Interviewer: What surface does this minibinder cover?

Designer: It lies across strands and loops of a cyanobacterial solute-binding protein family 3/N-terminal domain-containing protein, on a patch that mixes aromatic and aliphatic side chains with acidic ones. All structures and binding effects here are computed, and only experiments could confirm them.

Interviewer: The target sequence is: MGLFLILTVTACGGSPNAVDANSEPASLDPKTEVSETASADAANGAEGAVATNSAEVTLTLAGDGVRATNAQTGETQDVAFESDIALAQTAVAAALEESAEMGTNAECGAGPMTFATYPNGFTLNAMQDQFVGWSVRDEMGSAELTTAEGIRVGKTLAELEKAYQVEVFESSLGTEFNAEDQLFGLLSSNQPDAVITYLWAGIGCNFR

The starting binder, 75 residues long, is: MKIDFEEVYQIIKEAFPENPYIQDFYDYYEENDGYNGGLLSDEQFRFYIDYYRDEEQFRQILIYAKRRWKRRNPQ

Predicted starting complex, target first:
Amino acid sequence: MGLFLILTVTACGGSPNAVDANSEPASLDPKTEVSETASADAANGAEGAVATNSAEVTLTLAGDGVRATNAQTGETQDVAFESDIALAQTAVAAALEESAEMGTNAECGAGPMTFATYPNGFTLNAMQDQFVGWSVRDEMGSAELTTAEGIRVGKTLAELEKAYQVEVFESSLGTEFNAEDQLFGLLSSNQPDAVITYLWAGIGCNFR
Amino acid sequence: MKIDFEEVYQIIKEAFPENPYIQDFYDYYEENDGYNGGLLSDEQFRFYIDYYRDEEQFRQILIYAKRRWKRRNPQ
């Protein structure tokens, strides 16, 4: 019986209740509501529902940090490396609408490092509480994140070479690339149709 | 505009104080360019970046520190 029932049904069933205690109102009048959403309501707009929906933030990757843009106003916050890691975490959490899981590794080649890893796999790296790097992997939703030049996991080496001069080399990590000391990552192979499988910038925890 | 070695060196020490190549970098600079007043062209600094090509973590630290230095010294 539990929860849902309690709500309904009330009313009977009907009650739609509760919730419905409100939404179905579809009845209000359609007039023909053609303007389907249009009348959504200038009248209601003042009522706060609007305020709760206005904060959409888009995250853009950069070779020197990240950029958060308010999608409605176009206002942009540039969070460069060396900033306090808390600024980067705030910007990313707003864009992803998620909290990070924190981790540490005292044995990274560059020194002790702290990581903020989001559910989609995007990772921020910190040292001495400074934002020093970020990474994206292809196994997770962070692969949709792009740079201003349109580079993301899944782009080809050929596409990357349209935006940058690229050095490709083999290492213990696999087939790596360096795009003008701005973007770094792994490729699926050393062939022209290879795709980016990992993308990062700044300083990370690499053991090579 | 020339890169100030001492300022870059301090950026590295502040951000990466436990890195084992910091002293090696200073000593190598002193041996090769120490009497030049501490100013390096982009090409001269690139020489140090390439010198550490087999120490990728430190090579990345040099790249990072140069970019931070240029941000502090725009122009």

What does p.Ile63Val do in the binder's fourth helix?

Designer: It ranks worse than the start. Ile63 rests against the target's Asp181, and valine, one carbon shorter, may not reach as well. The variant has no reliable placement to check that against.

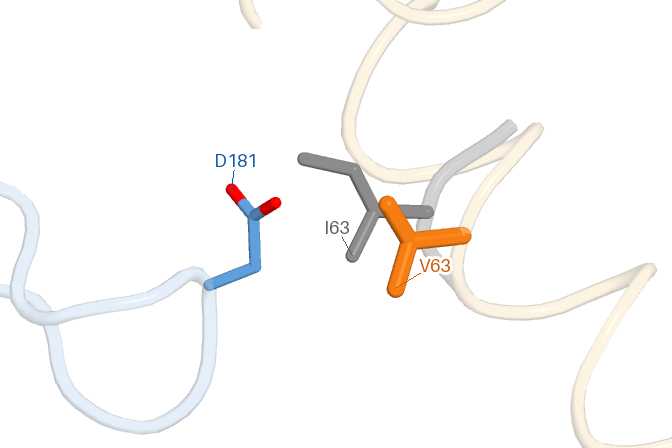
The p.Ile63Val site beside target Asp181, with the old side chain gray, the new one orange and target residues blue. Throughout, dashed lines are the polar contacts of just the one model drawn; only those that persist from model to model count as bonds in the text.

Interviewer: And p.Ile61Leu, in the same helix?

Designer: Predicted affinity decreases sharply. Ile61 sits against the target's Ala110, while the leucine design cannot be positioned with confidence. Since the two side chains are the same size, the position of the branch probably matters.

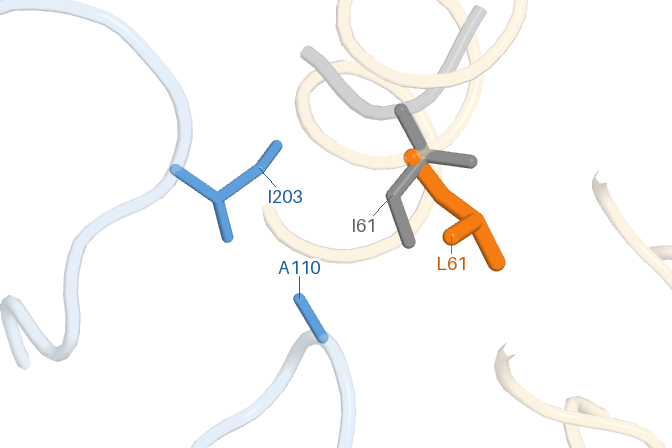
The p.Ile61Leu site with target Ala110 and Ile203.

Interviewer: What about p.Gln60Tyr, next door?

Designer: The modelled interaction gets stronger, making this the current lead. Glutamine already touches the target's Phe184. Tyrosine keeps that contact and adds a hydrogen bond to target Glu176, so a ring with a polar tip seems to suit these aromatic and acidic strands. The binder's Arg59 also gains a salt bridge to target Glu167.

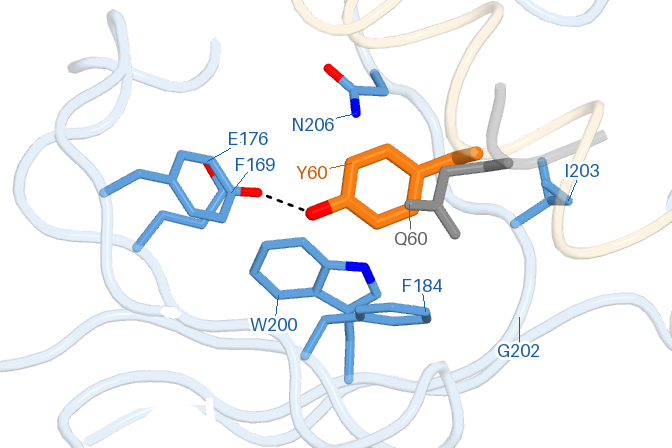
The p.Gln60Tyr site among target residues including Glu176, Phe184 and Trp200.

Interviewer: With Tyr60 kept, how does p.Ala15Ser + p.Glu56Ser fare?

Designer: It ranks about the same and is not kept. In the first helix, Ala15 only grazes target Met127 and Gln128, whereas serine hydrogen-bonds to Gln128 through its backbone. Replacing the binder's loop residue Glu56 removes a salt bridge to target Arg208, but also a like charge near target Glu176. Gains and losses may cancel.

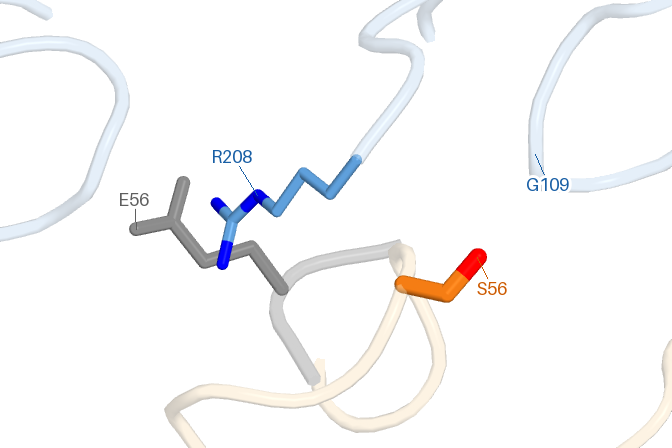
The p.Glu56Ser site near target Gly109 and Arg208, with the old binder overlaid on the new pose.

Interviewer: What happens with p.Ala15Arg?

Designer: Computed binding goes down steeply, and no dependable pose emerges. Where alanine makes only light contact, a long, positive side chain may be hard to accommodate in this version of the binder.

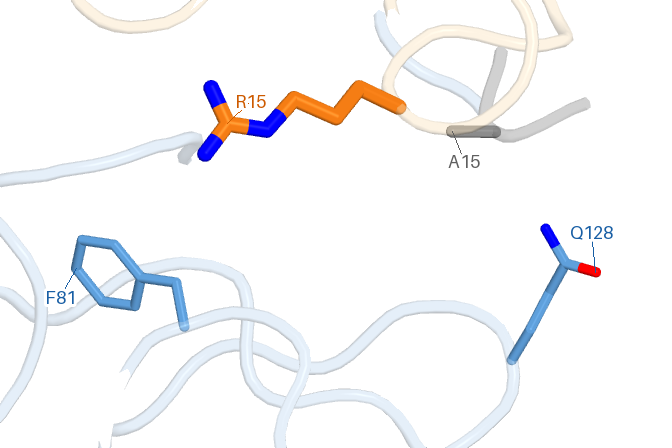
The p.Ala15Arg variant overlaid on the earlier pose, near target Phe81 and Gln128.

Interviewer: And p.Gln57Met, in the loop before the fourth helix?

Designer: Predicted affinity is essentially unchanged, so glutamine stays. It touches the target's Gly109, Ala110 and Asn206, hydrogen-bonding to the last. Methionine retains only the packing against Asn206. New contacts elsewhere, including binder Tyr60 against target Trp200, may compensate.

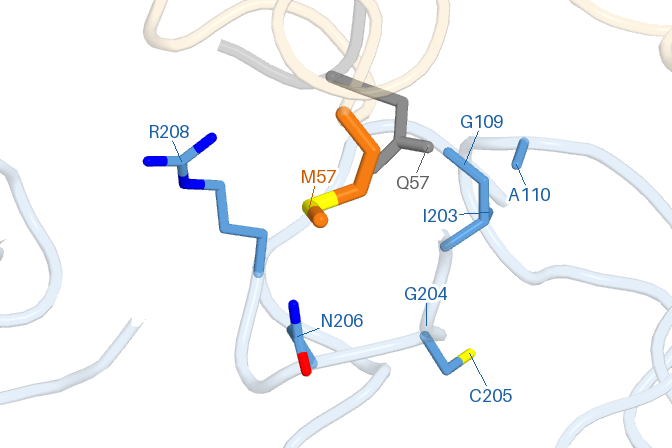
The p.Gln57Met site with target residues including Gly109, Ala110 and Asn206.

Interviewer: How about p.Arg71Pro, late in the fourth helix?

Designer: It is computed to be strongly unfavorable. Arginine forms a salt bridge with target Asp64 and leans on target Ala80, while proline holds no lasting contact. The binder's Arg72 also loses its bridge to target Glu82. Proline lacks the backbone hydrogen that a helix uses for bonding, so it may distort this stretch.

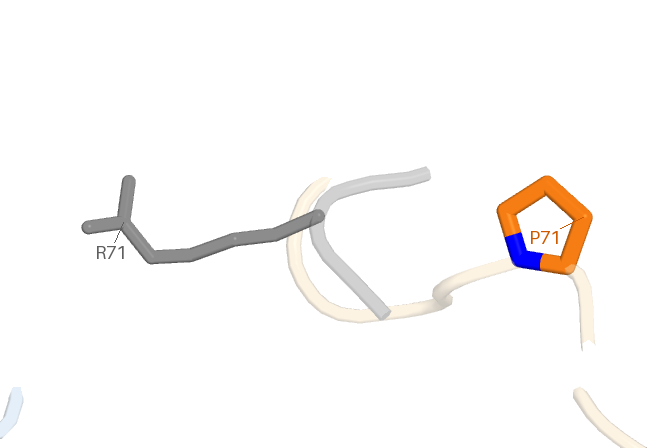
The p.Arg71Pro site, with the old binder overlaid on the new pose.

Interviewer: What does p.Tyr64Ile do, midway along that helix?

Designer: It ranks far worse than the current lead. Tyr64 nestles against the target's Phe81, Val132 and Ile203, and the variant has no trustworthy placement. Isoleucine is hydrophobic too, but probably cannot span that cluster as a broad ring does.

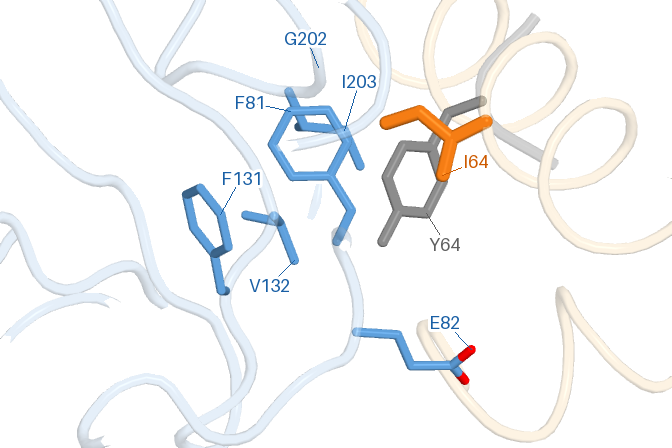
The p.Tyr64Ile site with target residues including Phe81, Val132 and Ile203.

Interviewer: And p.Arg59Trp + p.Arg68Leu, both in the fourth helix?

Designer: Predicted affinity increases, and this becomes the current lead. Position 59 trades its salt bridge with target Glu167 for packing against target Phe169 and Phe184, plausible partners for tryptophan's large ring. Leu68 still touches target Glu82, but gives up arginine's salt bridge to it and a hydrogen bond to the backbone of target Phe81. Because the mutations arrive together, neither can take sole credit.

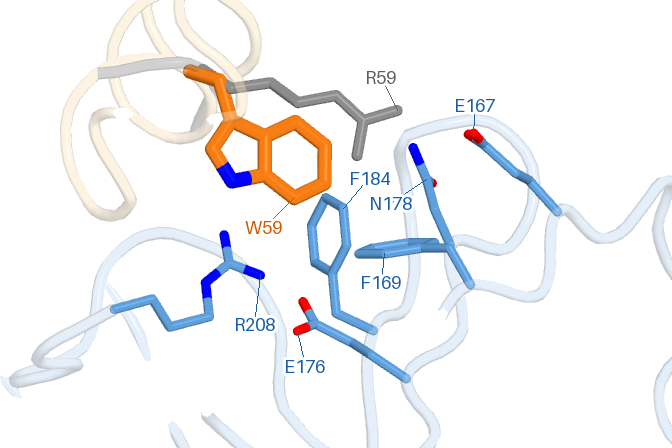
The p.Arg59Trp site with target residues including Glu167, Phe169 and Phe184.

Interviewer: From there, what does p.Trp59Thr give?

Designer: The modelled interaction gets weaker, so tryptophan stays. Threonine loses the contacts with both target phenylalanines and makes no stable replacement. That supports a large ring here, though it doesn't tell us what the binder's Leu68 contributes.

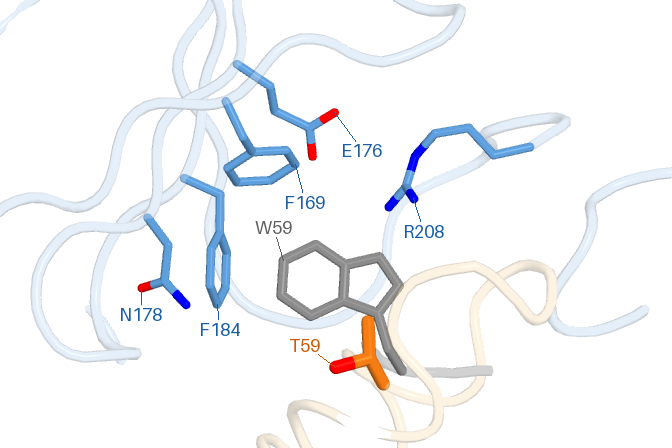
The p.Trp59Thr site with target residues including Phe169 and Phe184.

Interviewer: How does p.Ala15Met compare?

Designer: It ranks about level and is set aside. Alanine in the current lead makes a backbone hydrogen bond to target Gln128. Methionine brushes the target's Glu82, Met127, Gln128, Gln130 and Val132, apparently reaching this patch without engaging it firmly.

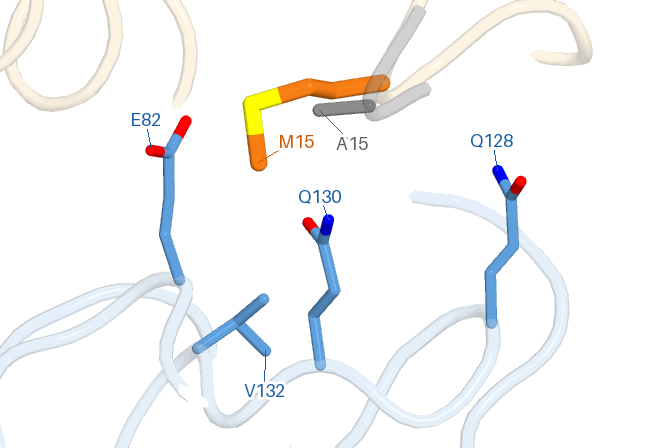
The p.Ala15Met site with target Glu82, Gln128, Gln130 and Val132.

Interviewer: And p.Glu18Asp, in the loop after the first helix?

Designer: Computed binding hardly moves, and Glu18 stays. The shorter aspartate loses glutamate's contact with target Pro112. That contact may matter little, or a new hydrogen bond from binder Gln57 to the backbone of target Gly204 may offset it.

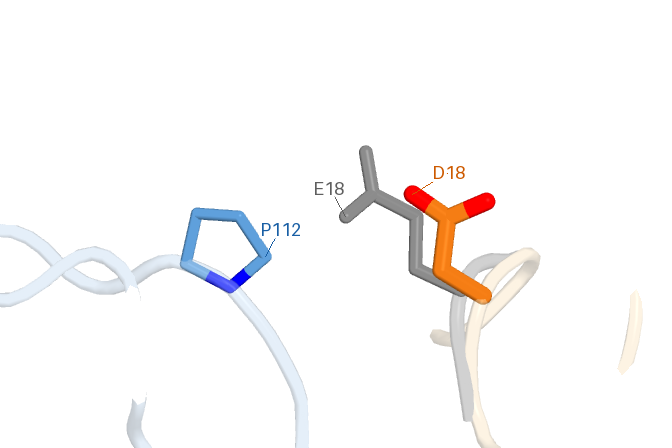
The p.Glu18Asp site beside target Pro112.

Interviewer: What about p.Ile63Tyr + p.Arg67Lys?

Designer: The pair is computed to be highly unfavorable, with no reliable pose. In the current lead, Ile63 touches target Asp181 and Phe184. One helical turn along, Arg67 hydrogen-bonds to the target backbone at Gly63 and Asp181. Tyrosine may crowd its site, and lysine may fail to bridge two backbone groups as arginine's forked tip can. Either or both could be responsible.

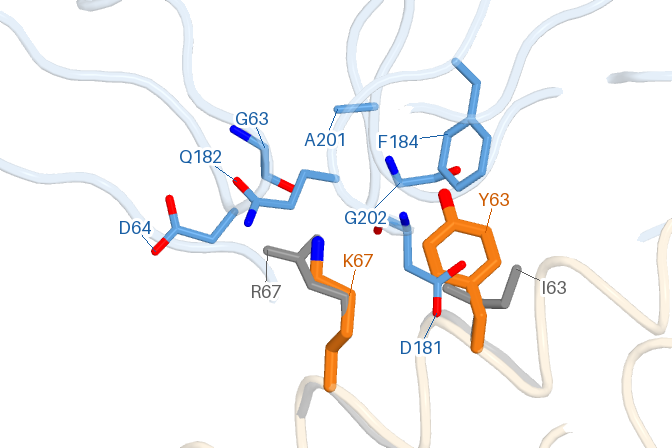
The p.Ile63Tyr + p.Arg67Lys variant overlaid on the earlier pose, near target residues including Gly63, Asp181 and Phe184.

Interviewer: How do the loop mutations p.Phe16Asn + p.Gln57Leu fare?

Designer: Predicted affinity decreases greatly. Phe16 lies against target Met127 and Ile203, whereas asparagine instead bonds to the target backbone at Gly109 and Ala110. Leu57 keeps glutamine's contact with Gly109 and adds Ala110. Binder residues around position 16 also let go of target Gln128. Losing the ring's hydrophobic packing is a plausible cause, but this design doesn't isolate it.

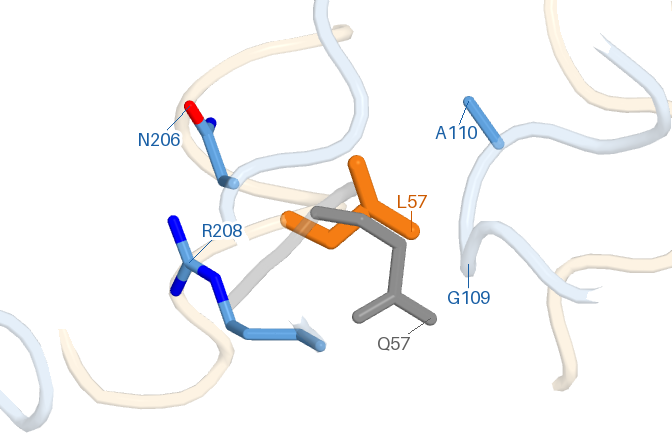
The p.Gln57Leu site with target Gly109, Ala110, Asn206 and Arg208.

Interviewer: What does p.Ala15Arg do on the current lead?

Designer: Computed binding goes up, and the mutation is kept. Arginine retains alanine's backbone hydrogen bond to target Gln128 and bonds to it through the side chain too. It also lies along the target's Met127, Gln130 and Val132 and forms a salt bridge with Glu82, which gains a hydrogen bond from binder Tyr64.

The same mutation ranks far worse when the binder still has Arg59 and Arg68. Since Arg68 pairs with target Glu82 there, its replacement may free that acid for Arg15, although position 59 differs as well.

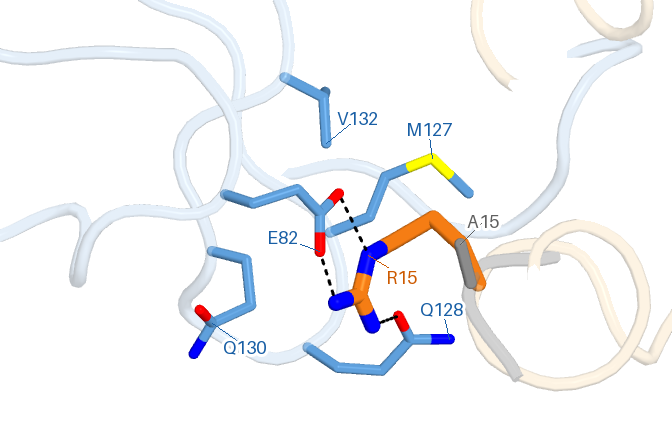
The p.Ala15Arg site with target Glu82, Met127, Gln128, Gln130 and Val132.

Interviewer: Which design ranks best overall?

Designer: The one carrying p.Ala15Arg + p.Arg59Trp + p.Gln60Tyr + p.Arg68Leu. It ranks far better than the start, and its interface is predicted with confidence.

Its sequence is: MKIDFEEVYQIIKERFPENPYIQDFYDYYEENDGYNGGLLSDEQFRFYIDYYRDEEQFWYILIYAKRLWKRRNPQ

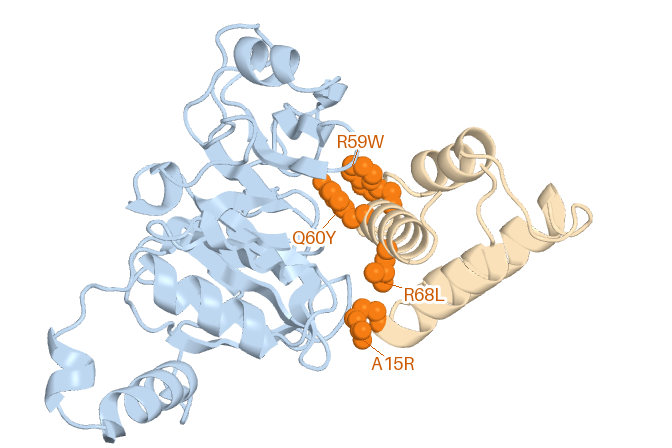
The whole final complex, with the target pale blue, the binder pale orange and side chains that differ from the start as orange spheres.

Interviewer: So what does this target want from a binder?

Designer: The predictions favor an interface carried mainly by the fourth helix, with aromatic rings facing the target's hydrophobic patches. Binder Trp59 meets target Phe169, and binder Tyr60 covers target Phe184 and Trp200 while bonding to Glu176. Binder Tyr64 spans the target's Phe81, Val132 and Ile203. Between those rings, isoleucine is preferred at 61 and 63. Keeping binder Arg67 for backbone hydrogen bonds and Phe16 for hydrophobic packing also looks favorable, though that evidence comes from paired mutations.

Arginine at binder position 15 is favored as a partner for target Glu82 alongside Trp59 and Leu68, but not with arginines at those positions. Binder loop positions 18, 56 and 57 appear more forgiving. The predictions argue against proline at 71, swapping the rings at 59 or 64 for smaller branched side chains, and even the seemingly conservative leucine at 61 or valine at 63.